Client: Which surface of dTDP-4-dehydrorhamnose 3,5-epimerase does this 63-residue minibinder cover?

The bacterial target: MRLVPTPLPGLIQVEADPHQDTRGQFARVYCRDSFLAAGVDFQPVQVNLSTNTAVHTLRGLHYQAGEFAEEKLVRCVAGRVWDVAVDLRHGPTRGKWHAVELDAGRMNGIYIPKGFAHGFLSLTPGAVVQYMMAPAYIPGHGRGIAWNDPDLAISWPARPAVISEADAALPPFASLT

The starting design: SLDDYSDEEIEEVLLVMFEHAKDDPEKAAIGFRFMRKAIDDERFGKYYEKAYARYEKRKKERQ

Structure prediction before any mutation:
């Protein structure tokens, strides 16, 4: 696997190196030593899945606040999603975002450090997203930002067909301190 | 020490990281350490942005 830097410091695209044969593909999709070589001590303690029945299902933008801030490696394990991370850190890249298409056939991922909000729009029906995370997801400490915030100006590839009531009601980026 | 690098050296090391992260991780290794500093430090964050802009310009010129 290869770690590919993005325009946002510490946000890292993770490229797989699949070995193809008549059975399909095999690839290393997480390796602690590969992250350590990039100066990132990423040790996931929880793995979660979301299933996204309809195409253009939107989730996000989500983060955990304060001492519960999380880092995660996100991958699409069935179908494709347009995955976006928004920099919430206090610094020159605050409010900037970076997006990548996550594709089950490519086995690629995105490592999202602490201080980002995360979301995606599914591009195929039945998309399954995997989250390898540290610390664990903590119910009640989730926070969010409106997916369509005009200050973030995220260039979503399509309008959402499905979004939860909770995600549709998330506060604007300007309300963050 | 990474703190002993000049501003121009920091930018060049980050540019090498962007150019070689896929094909030569050992050559990119010092740049990744400066990328980590860029997370919390405005000086390194500024040169990260400049290095990325130079990388993108070179990439376009090769196409």
């Amino acid at each position: 696997m290869r770690l590919v830097p993005t325009p946002l410091p510490g946000l890292i695209q993770v490229e797989a190196d699949p070995h193809q044969d008549t059975r399909g593909q095999f690839a290393r999709v997480y390796c602690r030593d590969s992250f350590l070589a990039a100066g990132v001590d990423f040790q996931p303690v929880q793995v979660n899945l979301s299933t996204n029945t309809a195409v253009h299902t939107l989730r996000g933008l989500h983060y955990q606040a304060g001492e519960f801030a999380e880092e995660k490696l996100v991958r699409c394990v069935a179908g494709r999603v347009w995955d976006v991370a928004v920099d919430l850190r206090h610094g020159p890249t605050r409010g900037k975002w970076h997006a990548v298409e996550l594709d089950a056939g490519r086995m690629n991922g995105i490592y999202i450090p602490k201080g980002f909000a995360h979301g995606f729009l599914s591009l195929t029906p039945g998309a399954v997203v995997q989250y390898m995370m540290a610390p664990a997801y903590i119910p009640g400490h989730g926070r969010g930002i409106a997916w369509n915030d005009p200050d973030l100006a995220i260039s979503w590839p399509a309008r959402p067909a499905v979004i939860s009531e909770a995600d549709a009601a998330l506060p604007p980026f300007a309300s963050l301190t | 020490s990474l703190d002993d690098y000049s501003d121009e050296e920091i930018e060049e090391v980050l540019l090498v990281m962007f150019e070689h992260a896929k094909d030569d991780p050992e050559k990119a290794a010092i740049g990744f350490r400066f990328m980590r500093k860029a997370i919390d430090d405005e000086r390194f964050g500024k040169y990260y942005e400049k290095a990325y802009a130079r990388y993108e310009k070179r990439k376009k010129e090769r196409q």

Consultant: Its three helices cover a strand and a proline-rich loop near the target's N-terminus, along with the end of a nearby helix. All the structures and outcomes here are computed predictions, with nothing measured in an experiment.

Client: What does Ile39Glu do in the binder's second helix?

Consultant: Predicted binding is much weaker. Ile39 rests against target Pro9, whereas the glutamate finds no lasting partner. Binder Lys22 also loses its backbone hydrogen bond to target Arg2, and binder Met35 leaves target Gly10. In this setting, the substitution seems to give up a nonpolar contact for nothing in return.

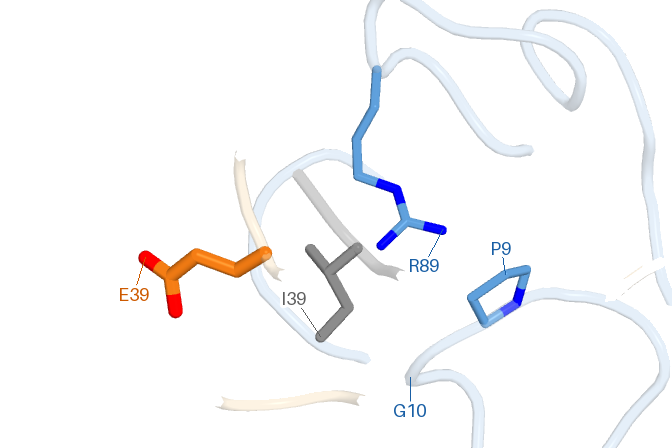
Ile39Glu is shown with the old side chain in gray, the new one in orange, and target Pro9, Gly10 and Arg89 in blue. In every panel, a dashed line is a polar contact in that particular model; the text counts only contacts that most of the models share.

Client: What about Lys22Arg, in the first helix?

Consultant: This variant ranks higher than the start. Lysine lies against target Val4 and makes that backbone hydrogen bond to Arg2. Arginine packs against both and forms a salt bridge with target Glu15, probably because its longer side chain and broad charged tip reach the carboxylate more easily. This becomes the working design.

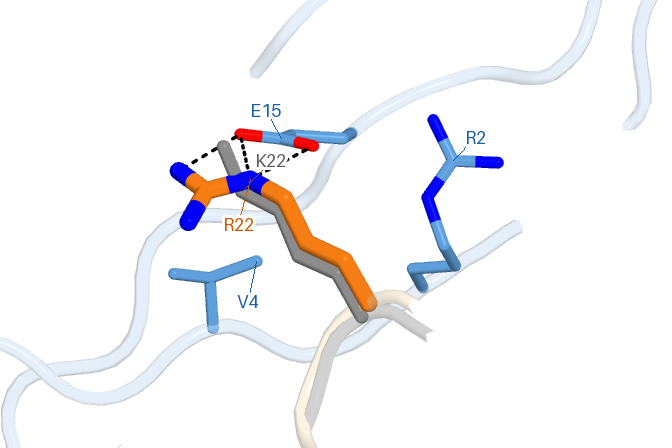
Lys22Arg is shown with target Arg2, Val4 and Glu15.

Client: Suppose Ile39Glu, Glu42Asp and Tyr47Leu are added together.

Consultant: The modelled interaction gets stronger. Where Ile39 meets only target Pro9, Glu39 now lies along Pro9 and Gly10 and forms a salt bridge with target Arg89. In the binder's third helix, Asp42 grazes target Pro92, where Glu42 has no stable contact, and position 47 stays off the interface. Smaller contacts shift both ways: binder Met35 gains target Ile12 as binder Phe32 loses it, and binder Ala38 gains target Pro9.

Glu39 thus behaves differently in a different background. Its neighbours may help it reach Arg89, but no single substitution can take the credit. All three join the working design.

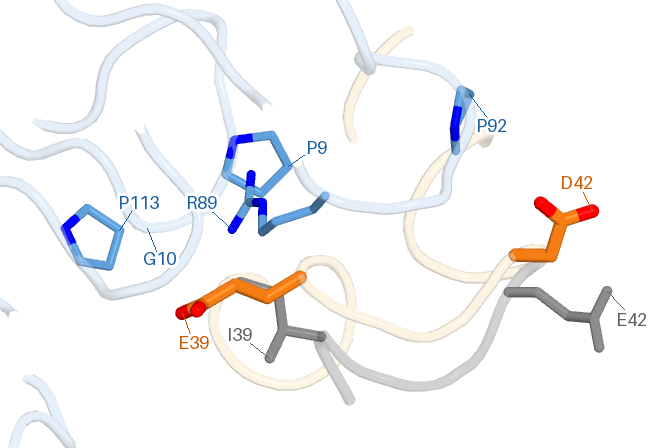
Ile39Glu and Glu42Asp are shown with target Pro9, Gly10, Arg89, Pro92 and Pro113.

Client: How does the combination of Arg22Lys, Ile30Leu and Met35Gln fare?

Consultant: It is far less likely to bind, by the model, and has no reliable placement on the target. It removes the arginine that pairs with target Glu15 and puts a polar amide where methionine covers target Pro9, Gly10 and Ile12. Ile30 has no regular target contact. Either interface change could be costly, but their effects can't be separated.

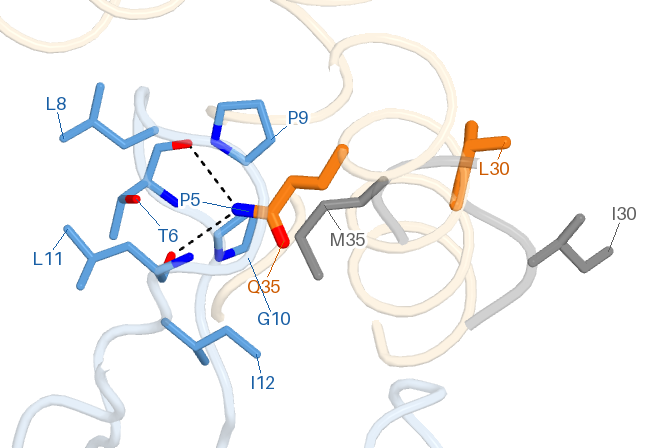
Met35Gln and Ile30Leu are shown with target residues including Pro9, Gly10 and Ile12.

Client: And Asp23Glu?

Consultant: Predicted binding is essentially unchanged. Neither acid holds on to the target from this first-helix position, so an extra methylene with the same charge apparently matters little. The working design keeps Asp23.

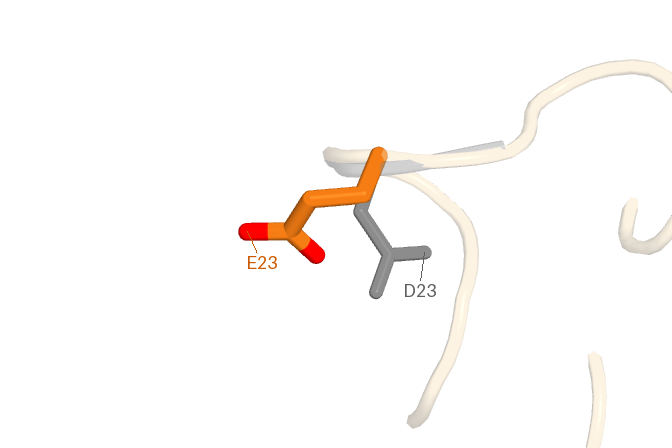
Asp23Glu is shown, with no target residue near enough to draw.

Client: What happens with Ala38Pro in the binder?

Consultant: The variant ranks far lower. The alanine sits against target Pro9, and with proline the model cannot settle on a bound arrangement. Proline lacks the backbone amide hydrogen that a helix uses, so it may distort the second helix, which supplies much of the interface.

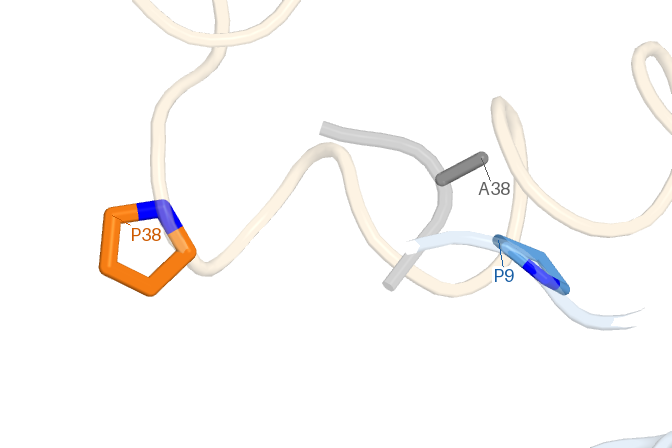
Ala38Pro is shown beside target Pro9, with the variant laid onto the working design's pose.

Client: What if Ala21Ser, Phe32His and Tyr48Glu come together?

Consultant: Binding becomes much less likely, by the model, and the binder's position is uncertain. In the working design, Ala21 touches target Pro5, and Phe32 spans target Leu3, Pro5 and Ala38. Tyr48 lies on target Pro7 and Pro9 while hydrogen bonding to the backbone of Thr6. More polar replacements plausibly suit this nonpolar surface poorly, though the blame can't be assigned to any one of them.

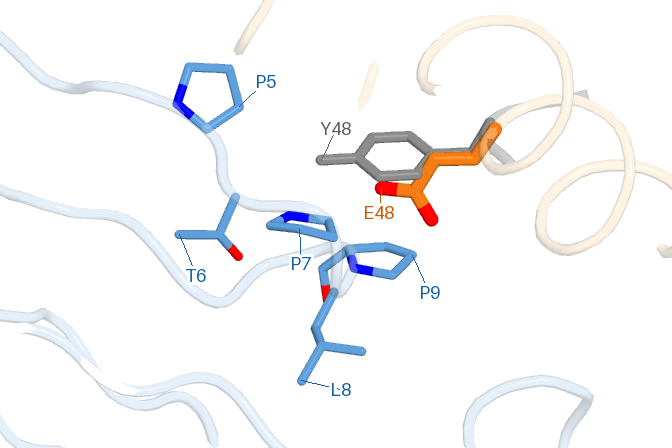
Tyr48Glu is shown with target Pro5 through Pro9, with the variant laid onto the working design's pose.

Client: How about Lys46Glu, in the third helix?

Consultant: The modelled interaction gets much weaker. Neither residue has a consistent target contact, so direct contacts don't explain it. Elsewhere, binder Met35 loses target Gly10 and Ile12, while other contacts form, such as binder Phe44 with target Pro9. The charge reversal may alter how the helices sit.

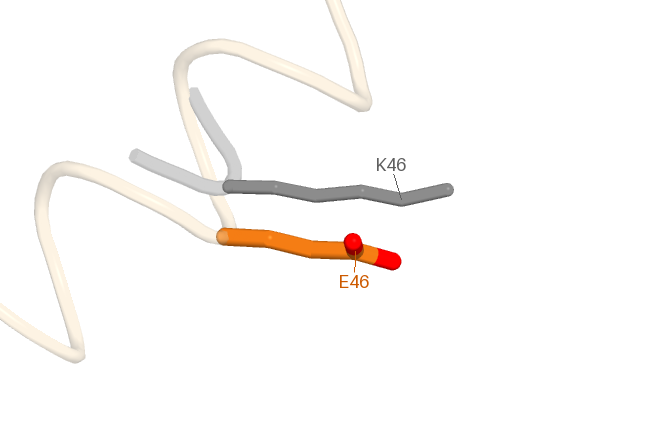
Lys46Glu is shown, with no target residue in drawing range.

Client: What does Ala53Glu do?

Consultant: It ranks about level with the working design. This third-helix position stays clear of the target with either side chain, which presumably leaves room for a larger, charged one. Ala53 stays.

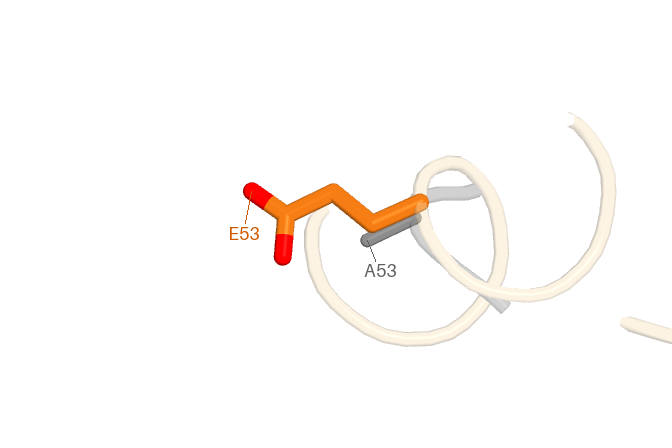
Ala53Glu is shown, with no target residue close enough to include.

Client: And Glu49Ile, on the same helix?

Consultant: Predicted binding is stronger. The glutamate only brushes target Lys96, whereas isoleucine settles against target Pro92 and Thr93. Binder Lys46 now reaches Pro92 too, and binder Tyr48 adds target Leu8. A branched hydrocarbon probably suits the proline ring and threonine methyl group, extending the interface over this second target loop. Ile49 is carried forward in the working design.

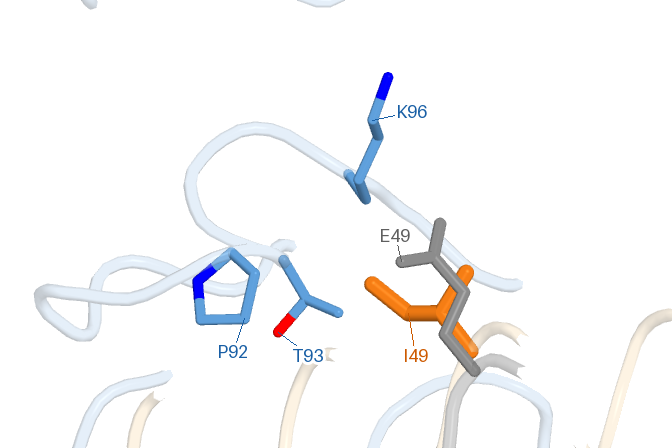
Glu49Ile is shown with target Pro92, Thr93 and Lys96.

Client: What comes of Phe32Leu?

Consultant: That variant ranks much lower. From the second helix, the phenylalanine ring bridges target Leu3, Pro5 and Ala38, and leucine keeps only Ala38 of these. Although still hydrophobic, it seems too short to span the gap between the target's strand and helix.

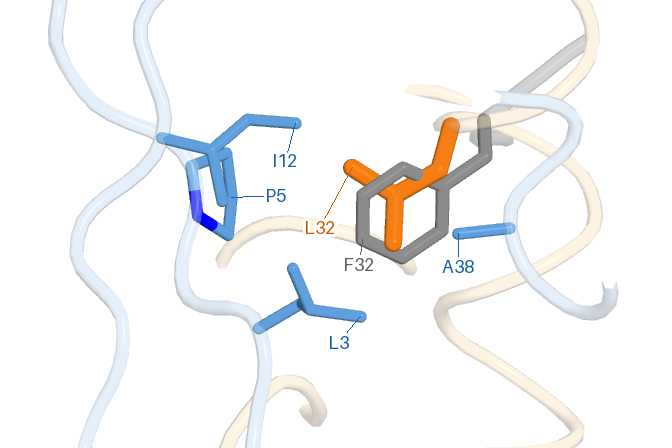
Phe32Leu is shown with target Leu3, Pro5, Ile12 and Ala38.

Client: What about His20Asn, in the first helix?

Consultant: By the model, it is far less likely to bind. Neither side chain engages the target steadily, yet binder Ala38 and Glu39 both lose their packing against target Pro9. An indirect effect on the binder's shape is possible, but the contacts leave the cause open.

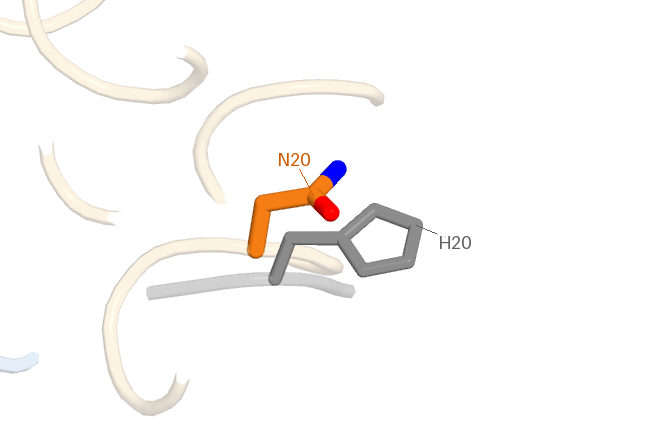
His20Asn is shown, with no target residue near enough to appear.

Client: How does Asp42Tyr compare?

Consultant: The modelled interaction gets weaker. Aspartate just skims target Gly91 and Pro92, and tyrosine packs against both. However, binder Ala38 and Glu39 come off target Pro9, and binder Met35 off target Ile12. Despite some gains elsewhere, the bulky ring may win its local contact at the expense of the second helix's fit.

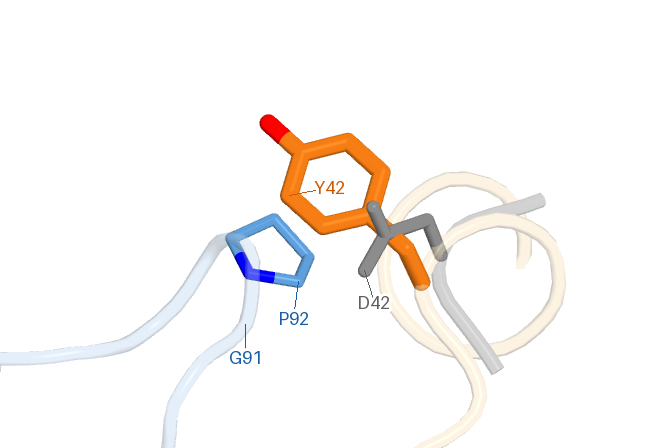
Asp42Tyr is shown with target Gly91 and Pro92.

Client: And Phe32Trp?

Consultant: It ranks lower. Tryptophan retains phenylalanine's partners and adds target Ile12, but binder Met35 loses target Gly10 and Ile12, suggesting that the larger ring crowds its neighbour. Taken with the bigger drop for leucine, this points to a space that suits an aromatic ring of phenylalanine's size.

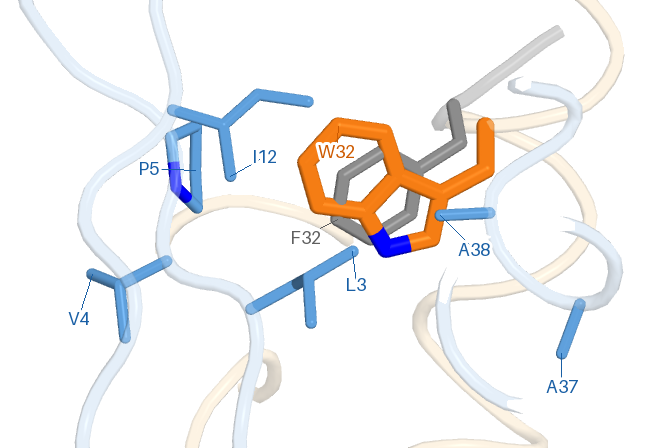
Phe32Trp is shown with target residues including Leu3, Pro5, Ile12 and Ala38.

Client: What does Arg36Ile do, a turn along that helix?

Consultant: Predicted binding weakens. Arginine donates a hydrogen bond to the backbone of target Gly39 and leans on target Val40. Isoleucine touches both, but its side chain cannot hydrogen bond. Binder Glu39 also slips off target Pro9 and Gly10, so the arginine may help hold the helix in place.

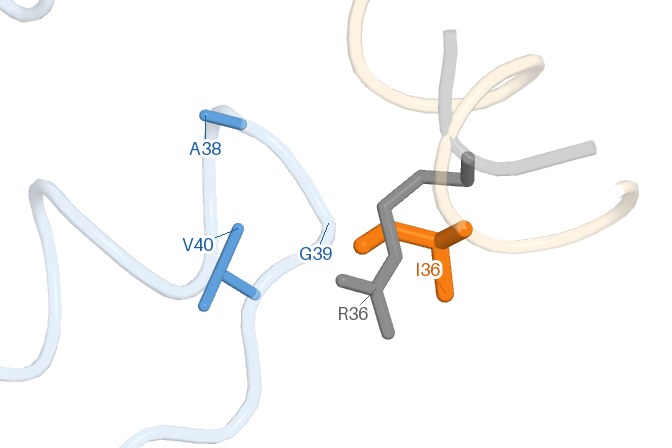
Arg36Ile is shown with target Ala38, Gly39 and Val40.

Client: What is the effect of Glu39Asn?

Consultant: The variant ranks far lower. Glutamate's salt bridge to target Arg89 and its packing on target Pro9 and Gly10 disappear, and asparagine makes no lasting contact in their place. Being shorter and neutral, it probably lacks both the reach and the charge. This supports a role for Glu39 in the present background, even though it is harmful when added alone to the starting design.

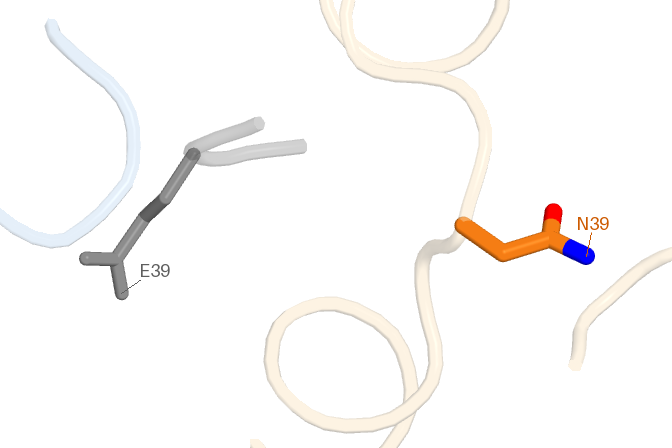
Glu39Asn is shown with the old binder laid onto the new pose and no target residue close enough to draw.

Client: How about Met17Leu, in the first helix?

Consultant: Predicted binding is far weaker. Both side chains touch target Pro5, so that contact alone doesn't explain it. Binder Met35 loses target Gly10 and Ile12, and binder Arg36 loses target Val40. Branched leucine may fit less easily than flexible methionine and shift the adjacent helix.

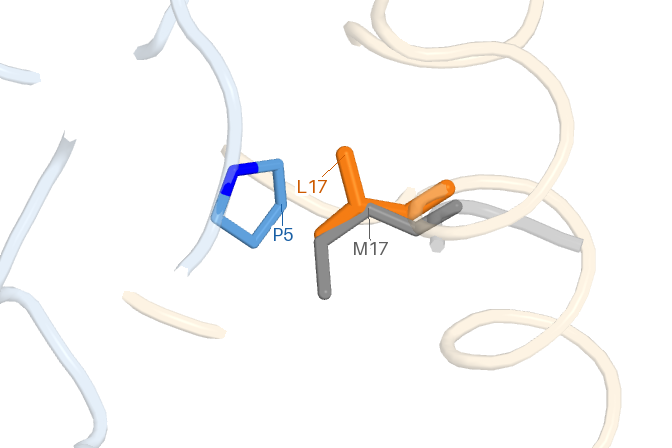
Met17Leu is shown with target Pro5.

Client: And Phe18Ser, next to it?

Consultant: It is less likely to bind, by the model. Phenylalanine lies against target Pro5, which serine hardly reaches, and binder Phe32 loses that proline too. Binder Arg22 gains a backbone hydrogen bond to target Arg2, apparently too little to offset the lost nonpolar cover.

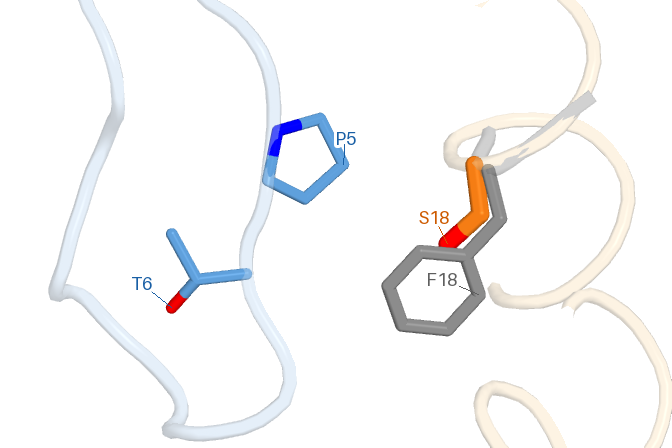
Phe18Ser is shown with target Pro5 and Thr6.

Client: Which design ranks highest overall?

Consultant: The working design carrying Lys22Arg, Ile39Glu, Glu42Asp, Tyr47Leu and Glu49Ile. It ranks far above the start, and its interface is predicted with confidence.

Its sequence: SLDDYSDEEIEEVLLVMFEHARDDPEKAAIGFRFMRKAEDDDRFGKLYIKAYARYEKRKKERQ

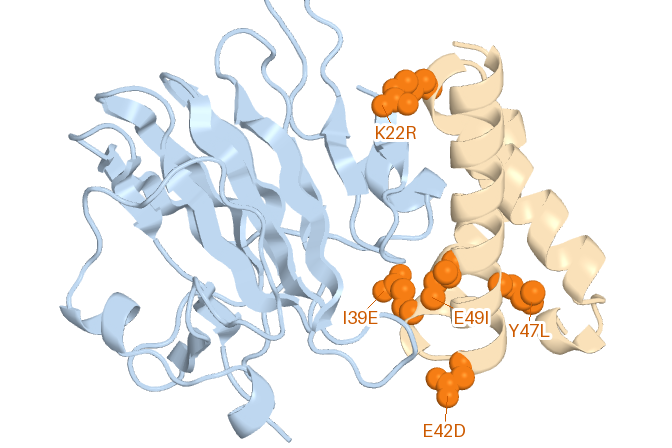
The whole final complex is shown with the target in pale blue, the binder in pale orange, and side chains that differ from the start as orange spheres.

Client: So what does this target want from a binder?

Consultant: The predictions favor close nonpolar cover over its prolines. Binder Met17, Phe18, Ala21 and Phe32 surround target Pro5, with methionine preferred to leucine at 17, and phenylalanine to leucine or tryptophan at 32. Binder Met35, Ala38, Tyr48 and Tyr52 cover the target loop containing Pro7 and Pro9, and a hydrophobic Ile49 extends the binder onto target Pro92 and Thr93.

Around that core, they favor polar groups long enough to reach a specific partner. Binder Arg22 pairs with target Glu15, and binder Glu39 with target Arg89 when the background allows. Binder Arg36 and Tyr48 hydrogen bond to the target's backbone.

They disfavor small or polar replacements in the nonpolar core, proline at binder position 38, and added bulk that gains one contact while displacing others. Binder positions 23 and 53 tolerate glutamate, but lying off the interface is no guarantee of tolerance: the predictions also favor keeping the binder's His20 and Lys46.